Target, tubulin-specific chaperone A from Saccharomycetales: MAPSQLEIKTKALGRLIKEESLYQDELKAQEAHVEQLKSSGADQYDLKKQVEVLDDTKNVIPEIRKKIDEAQQSLEEFLKEYQGTEDLTASKENIELAQKILK

Starting nanobody, numbered sequentially along the chain: EVQLVESGGGLVQPGGSLRLSCAASGFFFSLAYMSWVRQAPGKGLEWIGRILRSGSADYNPSLKSLVTISRDNSKNTLYLQMNSLRAEDTATYYCAKHAPGGGFAPGDLGALDYWGQGTTVTVSS

Co-folded model of the target and the binder:
Amino acid sequence: MAPSQLEIKTKALGRLIKEESLYQDELKAQEAHVEQLKSSGADQYDLKKQVEVLDDTKNVIPEIRKKIDEAQQSLEEFLKEYQGTEDLTASKENIELAQKILK
Amino acid sequence: EVQLVESGGGLVQPGGSLRLSCAASGFFFSLAYMSWVRQAPGKGLEWIGRILRSGSADYNPSLKSLVTISRDNSKNTLYLQMNSLRAEDTATYYCAKHAPGGGFAPGDLGALDYWGQGTTVTVSS
Repeated sequence: MAPSQLEIKTKALGRLIKEESLYQDELKAQEAHVEQLKSSGADQYDLKKQVEVLDDTKNVIPEIRKKIDEAQQSLEEFLKEYQGTEDLTASKENIELAQKILK
Repeated sequence: EVQLVESGGGLVQPGGSLRLSCAASGFFFSLAYMSWVRQAPGKGLEWIGRILRSGSADYNPSLKSLVTISRDNSKNTLYLQMNSLRAEDTATYYCAKHAPGGGFAPGDLGALDYWGQGTTVTVSS
């Protein structure tokens, strides 16, 4: 029926981790695309627009990492007082992944 | 639980103006790229434009002179301003969210993971 608080917090952190990975992949692709445009002598207007997209993506990454840090801390604090019987494997895995992202 | 709800459609006379709104919830709106897309009766989907989180927008060149896309991140709302409307602008107008990391090709409709139900604009006298 209704998801538990453990499930809510675990899935919220997991979604943010997945989204961070997708933005990192896009950043790599956008960097490669900008380099291709430079080397091929592309129109300056088109290049300017793609650099704008690249810069916007670079600015998203610290914002989503801040949200990962907040969600990780919320989940860790919840687990310190958790007295239930739910499986904690996913929550601990997501915390470990978040710690690797945030190093 | 991503939700996008368009509003502001209706009947407008040729030469008129209309502003559409899209209320967003269930995701971090301020981090998302957003698009407007339209579909005229009996025709395919036509990408109108995309707006970055910064407010900078890219437009379909054929529509650039007719439309302006803006966003208000504090209200989780996307806007489409349309001017000098013509009968051929009659369509259902959709608000759509880009998938995370899907900003590479602005006119790629395959990068849009969630769509609103649309609001209908009819340009007629």

All structures and effects described here are computed predictions of the binding interface, not measurements.

## Mutant 1: P100→I/F104→Y

In the binder's CDR3, P100 rests on target E19, L22 and Y23, and F104 on target A29, Q30 and H33. The pair is predicted to leave binding about unchanged, so the starting design remains the baseline. I100 keeps proline's partners, while Y104 shifts onto target E26 and V53 and hydrogen-bonds to Q30, apparently an even trade.

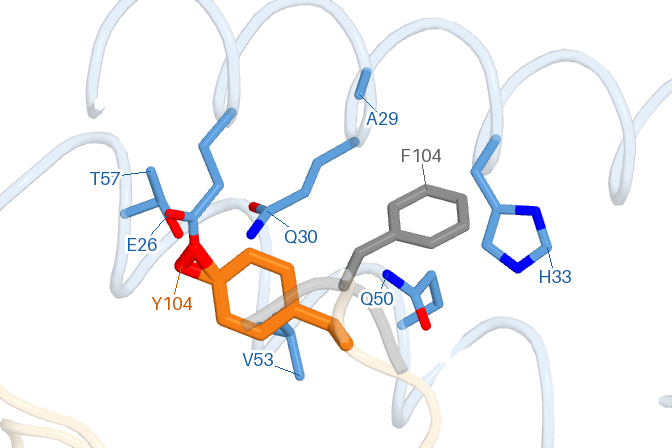
F104→Y near target E26, Q30 and V53, with the old side chain gray, the new one orange and target residues blue. Here and below, any dashes link polar atoms that lie close in one sampled model; the text goes by what most predictions agree on, which may be fewer bonds.

## Mutant 2: P100→I/G101→L

P100 lies against target E19, L22 and Y23, while G101 only grazes target L22 and E26. These replacements are predicted to strengthen binding greatly and become the baseline. L101 packs against target L22, D25 and E26, and binder G102 gains a backbone hydrogen bond to E26. Since I100 finds no new partners, filling the space at 101 is the likelier cause, though neither replacement is tested alone.

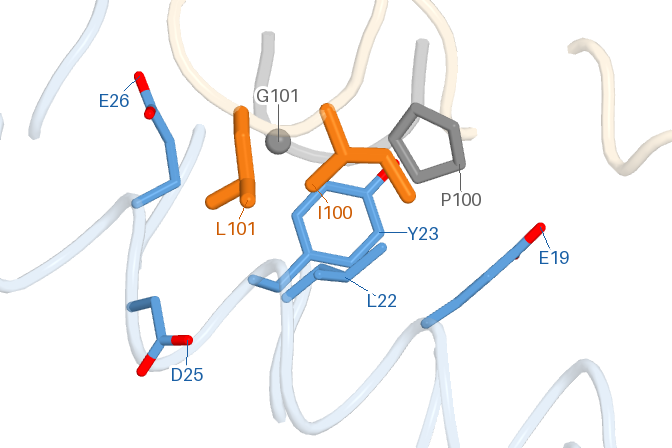
P100→I/G101→L beside target E19, L22, Y23, D25 and E26.

## Mutant 3: R50→L/D58→A

In CDR2, R50 brushes target V53 and D58 forms a salt bridge with target K49. Binding is predicted to weaken sharply, and the baseline stands. No reliable bound arrangement emerges, so the lost salt bridge is only a possible explanation.

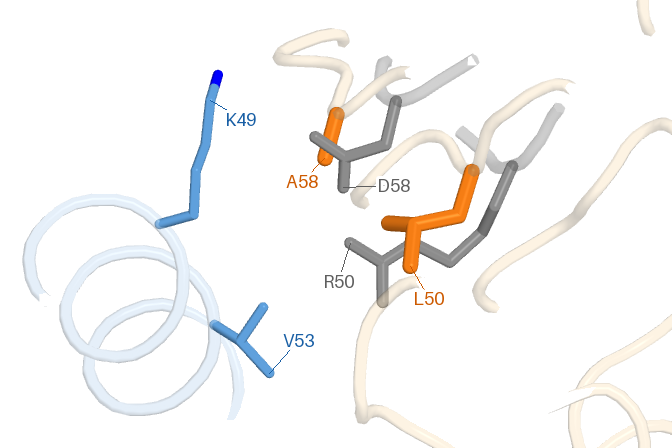
R50→L/D58→A with target K49 and V53.

## Mutant 4: L101→G/G103→Y/F104→G

L101 covers target L22, D25 and E26, G103 skims E26, and F104 meets target E26, Q30 and H33. This mutant is predicted to weaken binding greatly and is dropped. Y103 leans on target E26, but the new glycines make little contact, and binder G26 loses its backbone hydrogen bond to target R15. Removing two large side chains probably costs more than tyrosine returns.

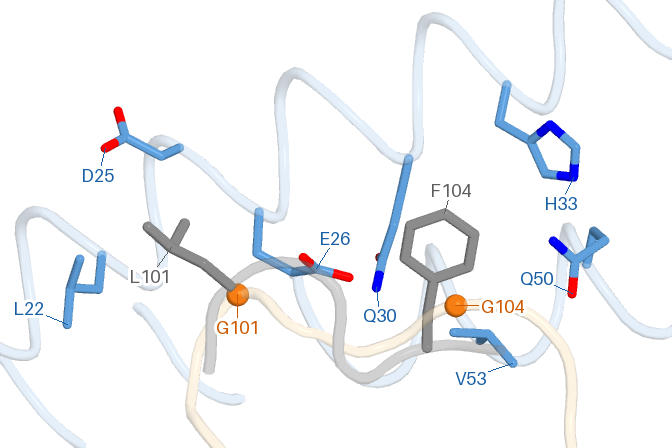
L101→G/F104→G near target L22, E26, Q30 and H33.

## Mutant 5: Y33→I/L101→R/G103→S

CDR1's Y33 hydrogen-bonds to target D56 and the V53 backbone. L101 sits on target L22, D25 and E26, and G103 hardly reaches E26. Together the replacements are predicted to strengthen binding, and all three carry forward. R101 forms a salt bridge with target D25, and S103 a backbone hydrogen bond to target E26. I33 scarcely meets target D56, but binder R53 and S54 gain backbone hydrogen bonds to it. Positive charge plausibly suits the acidic patch, and the smaller residue at 33 may let CDR2 settle closer.

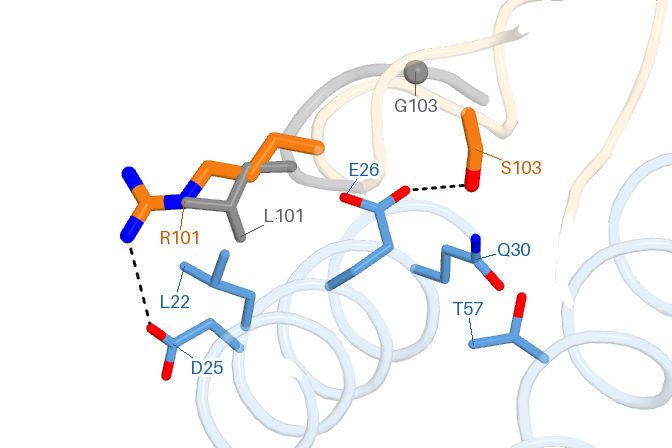
L101→R/G103→S near target L22, D25 and E26.

## Mutant 6: F28→H/S54→G

F28 packs against target L16 and K67, and S54 makes a backbone hydrogen bond to target D56. The pair is predicted to weaken binding and is not kept. H28 and G54 retain those interactions, so the contacts do not explain the loss.

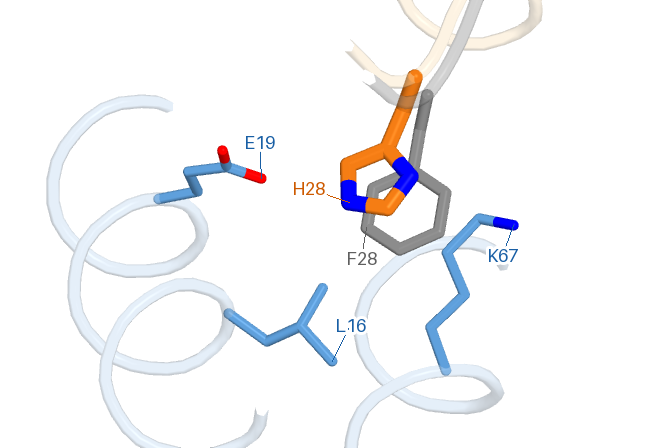
F28→H beside target L16, E19 and K67.

## Mutant 7: D58→Y/I100→A

D58 pairs with target K49, close to the like-charged target E52, while I100 covers target E19, L22 and Y23. A large predicted weakening of binding leaves the baseline in place. Y58 lies against target Y45 and K49 without a salt bridge, and A100 reaches only target Y23. Lost charge pairing, reduced packing or both may be responsible.

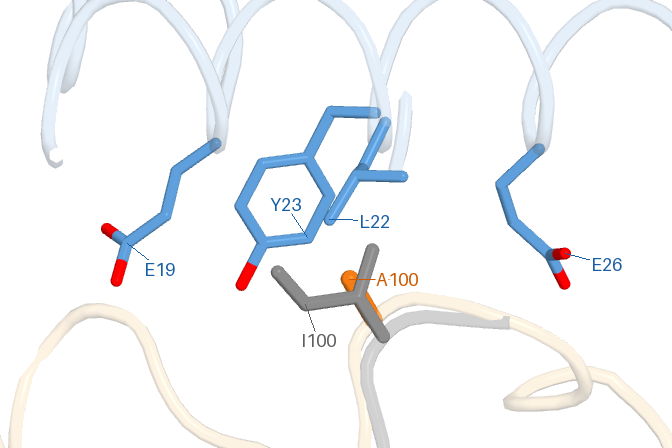
I100→A near target E19, L22 and Y23.

## Mutant 8: R53→I/S54→K/S56→Y

R53 forms a salt bridge with target D56 and touches V60, while S54 and S56 hydrogen-bond to target D56 and E52, respectively. The mutant is predicted to weaken binding severely and is discarded. The backbone bonds to D56 survive and K54 pairs with target D55, but I53 cannot form a salt bridge and Y56 only grazes E52. The new charge pair seemingly cannot replace the lost polar contacts.

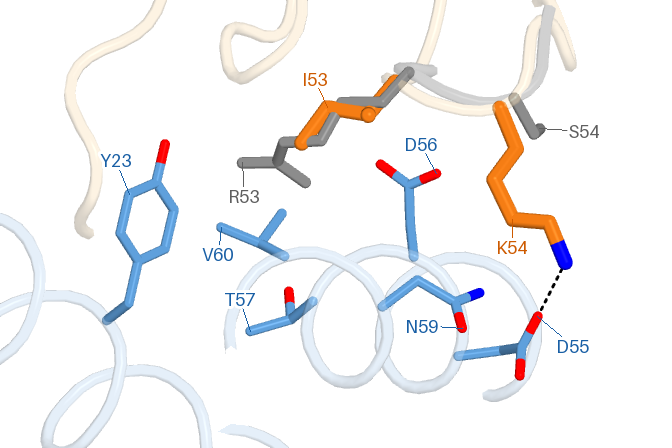
R53→I/S54→K near target D55, D56, N59 and V60.

## Mutant 9: R101→L/G102→S/S103→Y

R101 pairs with target D25, and G102 and S103 make backbone hydrogen bonds to target E26. Replacing them is predicted to weaken binding, so they stay. L101 packs against target D25 and E26, with its own backbone bond to E26, while S102 nearly loses contact and Y103 moves to target A29 and Q30. This packing appears to be worth less than the polar network it displaces.

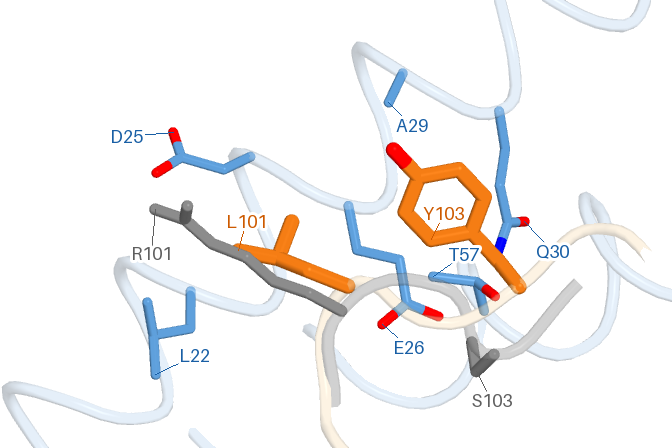
R101→L/S103→Y near target D25, E26, A29 and Q30.

## Mutant 10: L31→F/I100→P/S103→Y

L31 touches target E63, I64 and K67, with a backbone hydrogen bond to Y23. I100 covers target E19, L22 and Y23, and S103 bonds to target E26. Binding is predicted to weaken, and the baseline holds. F31 adds packing against target Y23 and V60, but P100 makes only glancing contact, Y103 turns to target H33, and the loop's backbone bonds to E26 disappear. A loosened CDR3 may outweigh the added packing.

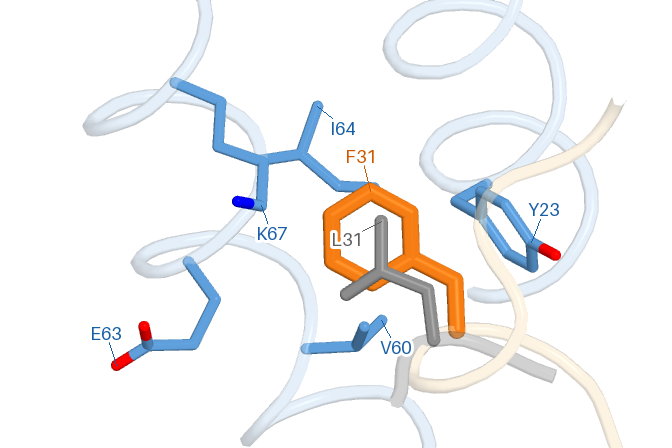
L31→F among target Y23, V60, E63, I64 and K67.

## Mutant 11: F28→Y/F104→H

F28 rests on target L16 and K67, and F104 on target E26, A29, Q30 and H33. This pair is predicted to strengthen binding and becomes the baseline. Y28 keeps the same partners, H104 moves to target V53, and binder R101 gains a salt bridge with target E26, although binder S56 loses its bond to target E52. The smaller ring at 104 may free E26 for arginine, but Y28 could also contribute.

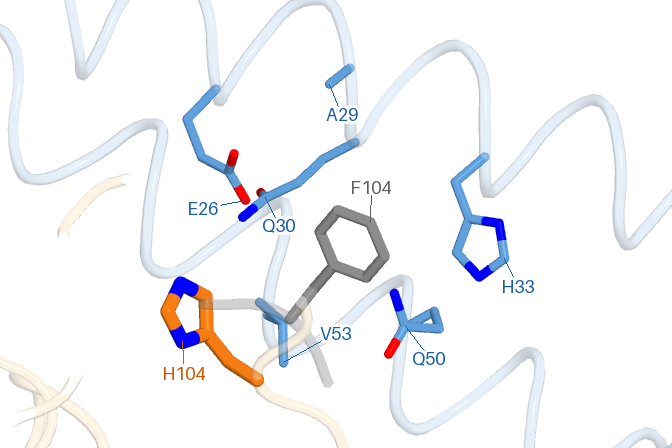
F104→H near target E26, Q30, H33 and V53.

## Mutant 12: L31→Q/R53→Y/I100→E

L31 contacts target Y23, I64 and K67; R53 holds target D56 and V60; and I100 covers target E19, L22 and Y23. The combination is predicted to weaken binding drastically and is set aside. The binder cannot be placed with confidence, so any reason is tentative, but E100 would bring negative charge near target E19, and Y53 gives up a salt bridge.

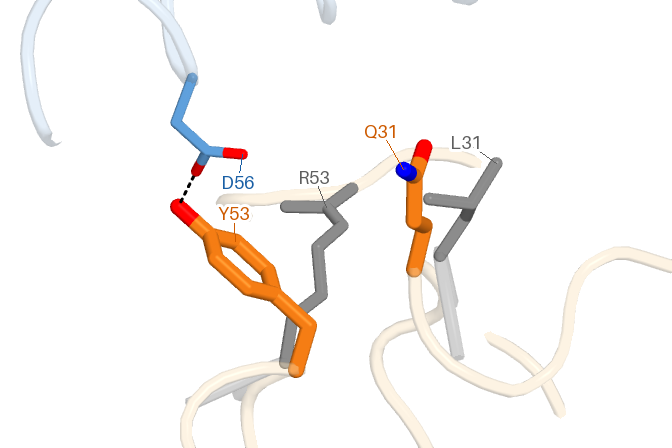
L31→Q/R53→Y with target D56, the old binder overlaid on the new pose.

## Mutant 13: I100→H/R101→K/P106→W

I100 sits on target E19, L22 and Y23, R101 pairs with target E26, and P106 touches target K49. These replacements are predicted to weaken binding, and none is kept. H100 hydrogen-bonds to target E19 and E26, but K101 and W106 find no lasting contact, and binder G102 loses its bond to E26. Positive charge alone may be insufficient at 101.

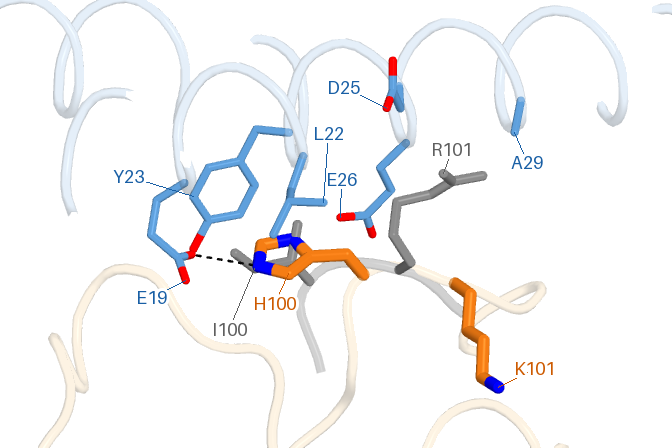
I100→H/R101→K near target E19, L22, Y23 and E26.

## Mutant 14: L31→V/I33→W

L31 bonds through its backbone to target Y23 and touches I64 and K67, while I33 brushes target D56. Binding is predicted to weaken, leaving the baseline unchanged. W33 meets target V53 and hydrogen-bonds to D56, while V31 shifts onto target Y23, V60 and E63 without the backbone bond. That loss, or renewed bulk at 33, could be the cause.

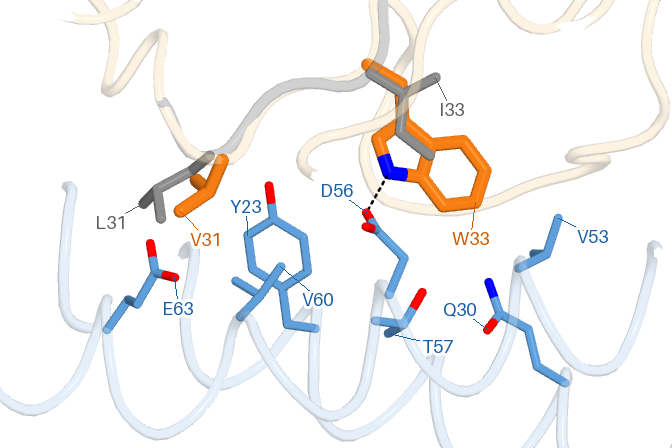
L31→V/I33→W near target Y23, V53, D56, V60 and E63.

## Mutant 15: I100→P/R101→G/A105→E

I100 contacts target E19, L22 and Y23; R101 spans target L22, D25 and E26; and A105 skims target Q50. The mutant is predicted to weaken binding and is dropped. P100 keeps the same partners, G101 offers only a backbone bond to target E26, and E105 has no stable partner. Losing arginine's packing and salt bridge plausibly matters, even though binder R53 now pairs with E26.

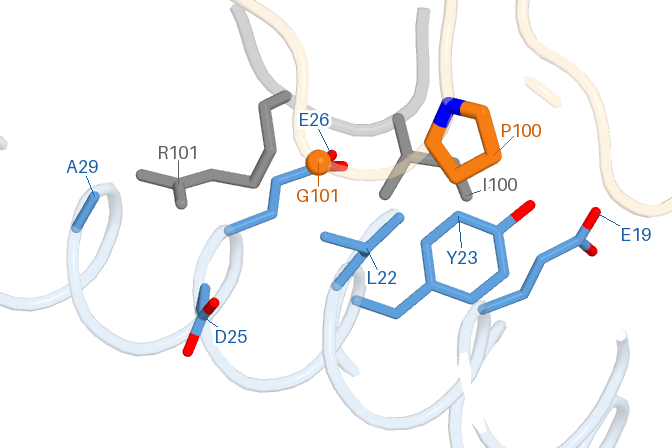
I100→P/R101→G near target E19, L22, D25 and E26.

## Mutant 16: L31→Y/R53→L/A105→G

L31 meets target Y23, I64 and K67, R53 pairs with target D56, and A105 hardly reaches target Q50. This set is predicted to weaken binding greatly and is not adopted. The modelled complex is too uncertain to assign contacts. Losing R53 is a reasonable suspect, as in mutants 8 and 12, although it is never replaced alone.

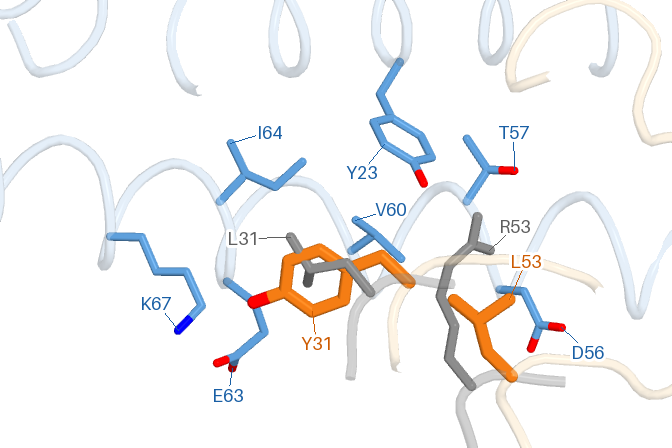
L31→Y/R53→L with target Y23, D56, V60, I64 and K67.

## What the predictions favor

The best design is mutant 11, which carries F28→Y/Y33→I/P100→I/G101→R/G103→S/F104→H and is predicted to bind far more strongly than the start: EVQLVESGGGLVQPGGSLRLSCAASGFYFSLAIMSWVRQAPGKGLEWIGRILRSGSADYNPSLKSLVTISRDNSKNTLYLQMNSLRAEDTATYYCAKHAIRGSHAPGDLGALDYWGQGTTVTVSS

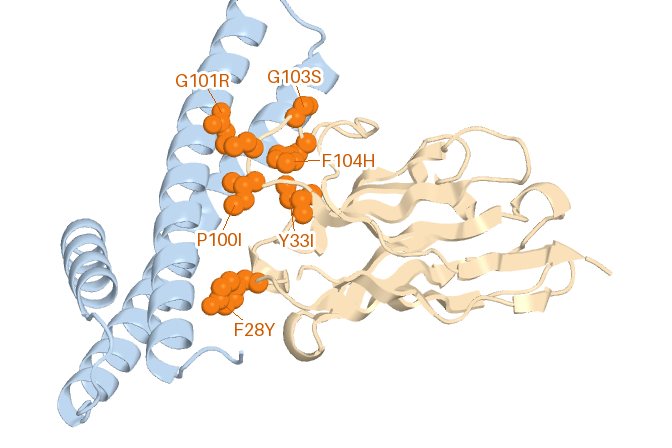
The final complex, with the target pale blue, the binder pale orange and side chains that differ from the start as orange spheres.

The predictions favor a binder that meets this target's acidic helices with arginines and backbone hydrogen bonds, flanked by hydrophobic packing. Binder R53 and S54 hold target D56, binder R101 and G102 hold target E26, and binder D58 complements target K49. Medium aliphatic side chains suit binder position 31, against target I64 and K67, and position 100, against target L22 and Y23. Tyrosine at 28 with histidine at 104 is favored over two phenylalanines, and the best design has isoleucine rather than a large ring at 33.

The predictions disfavor mutants that remove the charge at binder position 53 or 58, shrink or acidify 100, return 101 to glycine, replace L31 or put tyrosine at 103. Every mutant combines replacements, so these preferences for single positions remain inferences.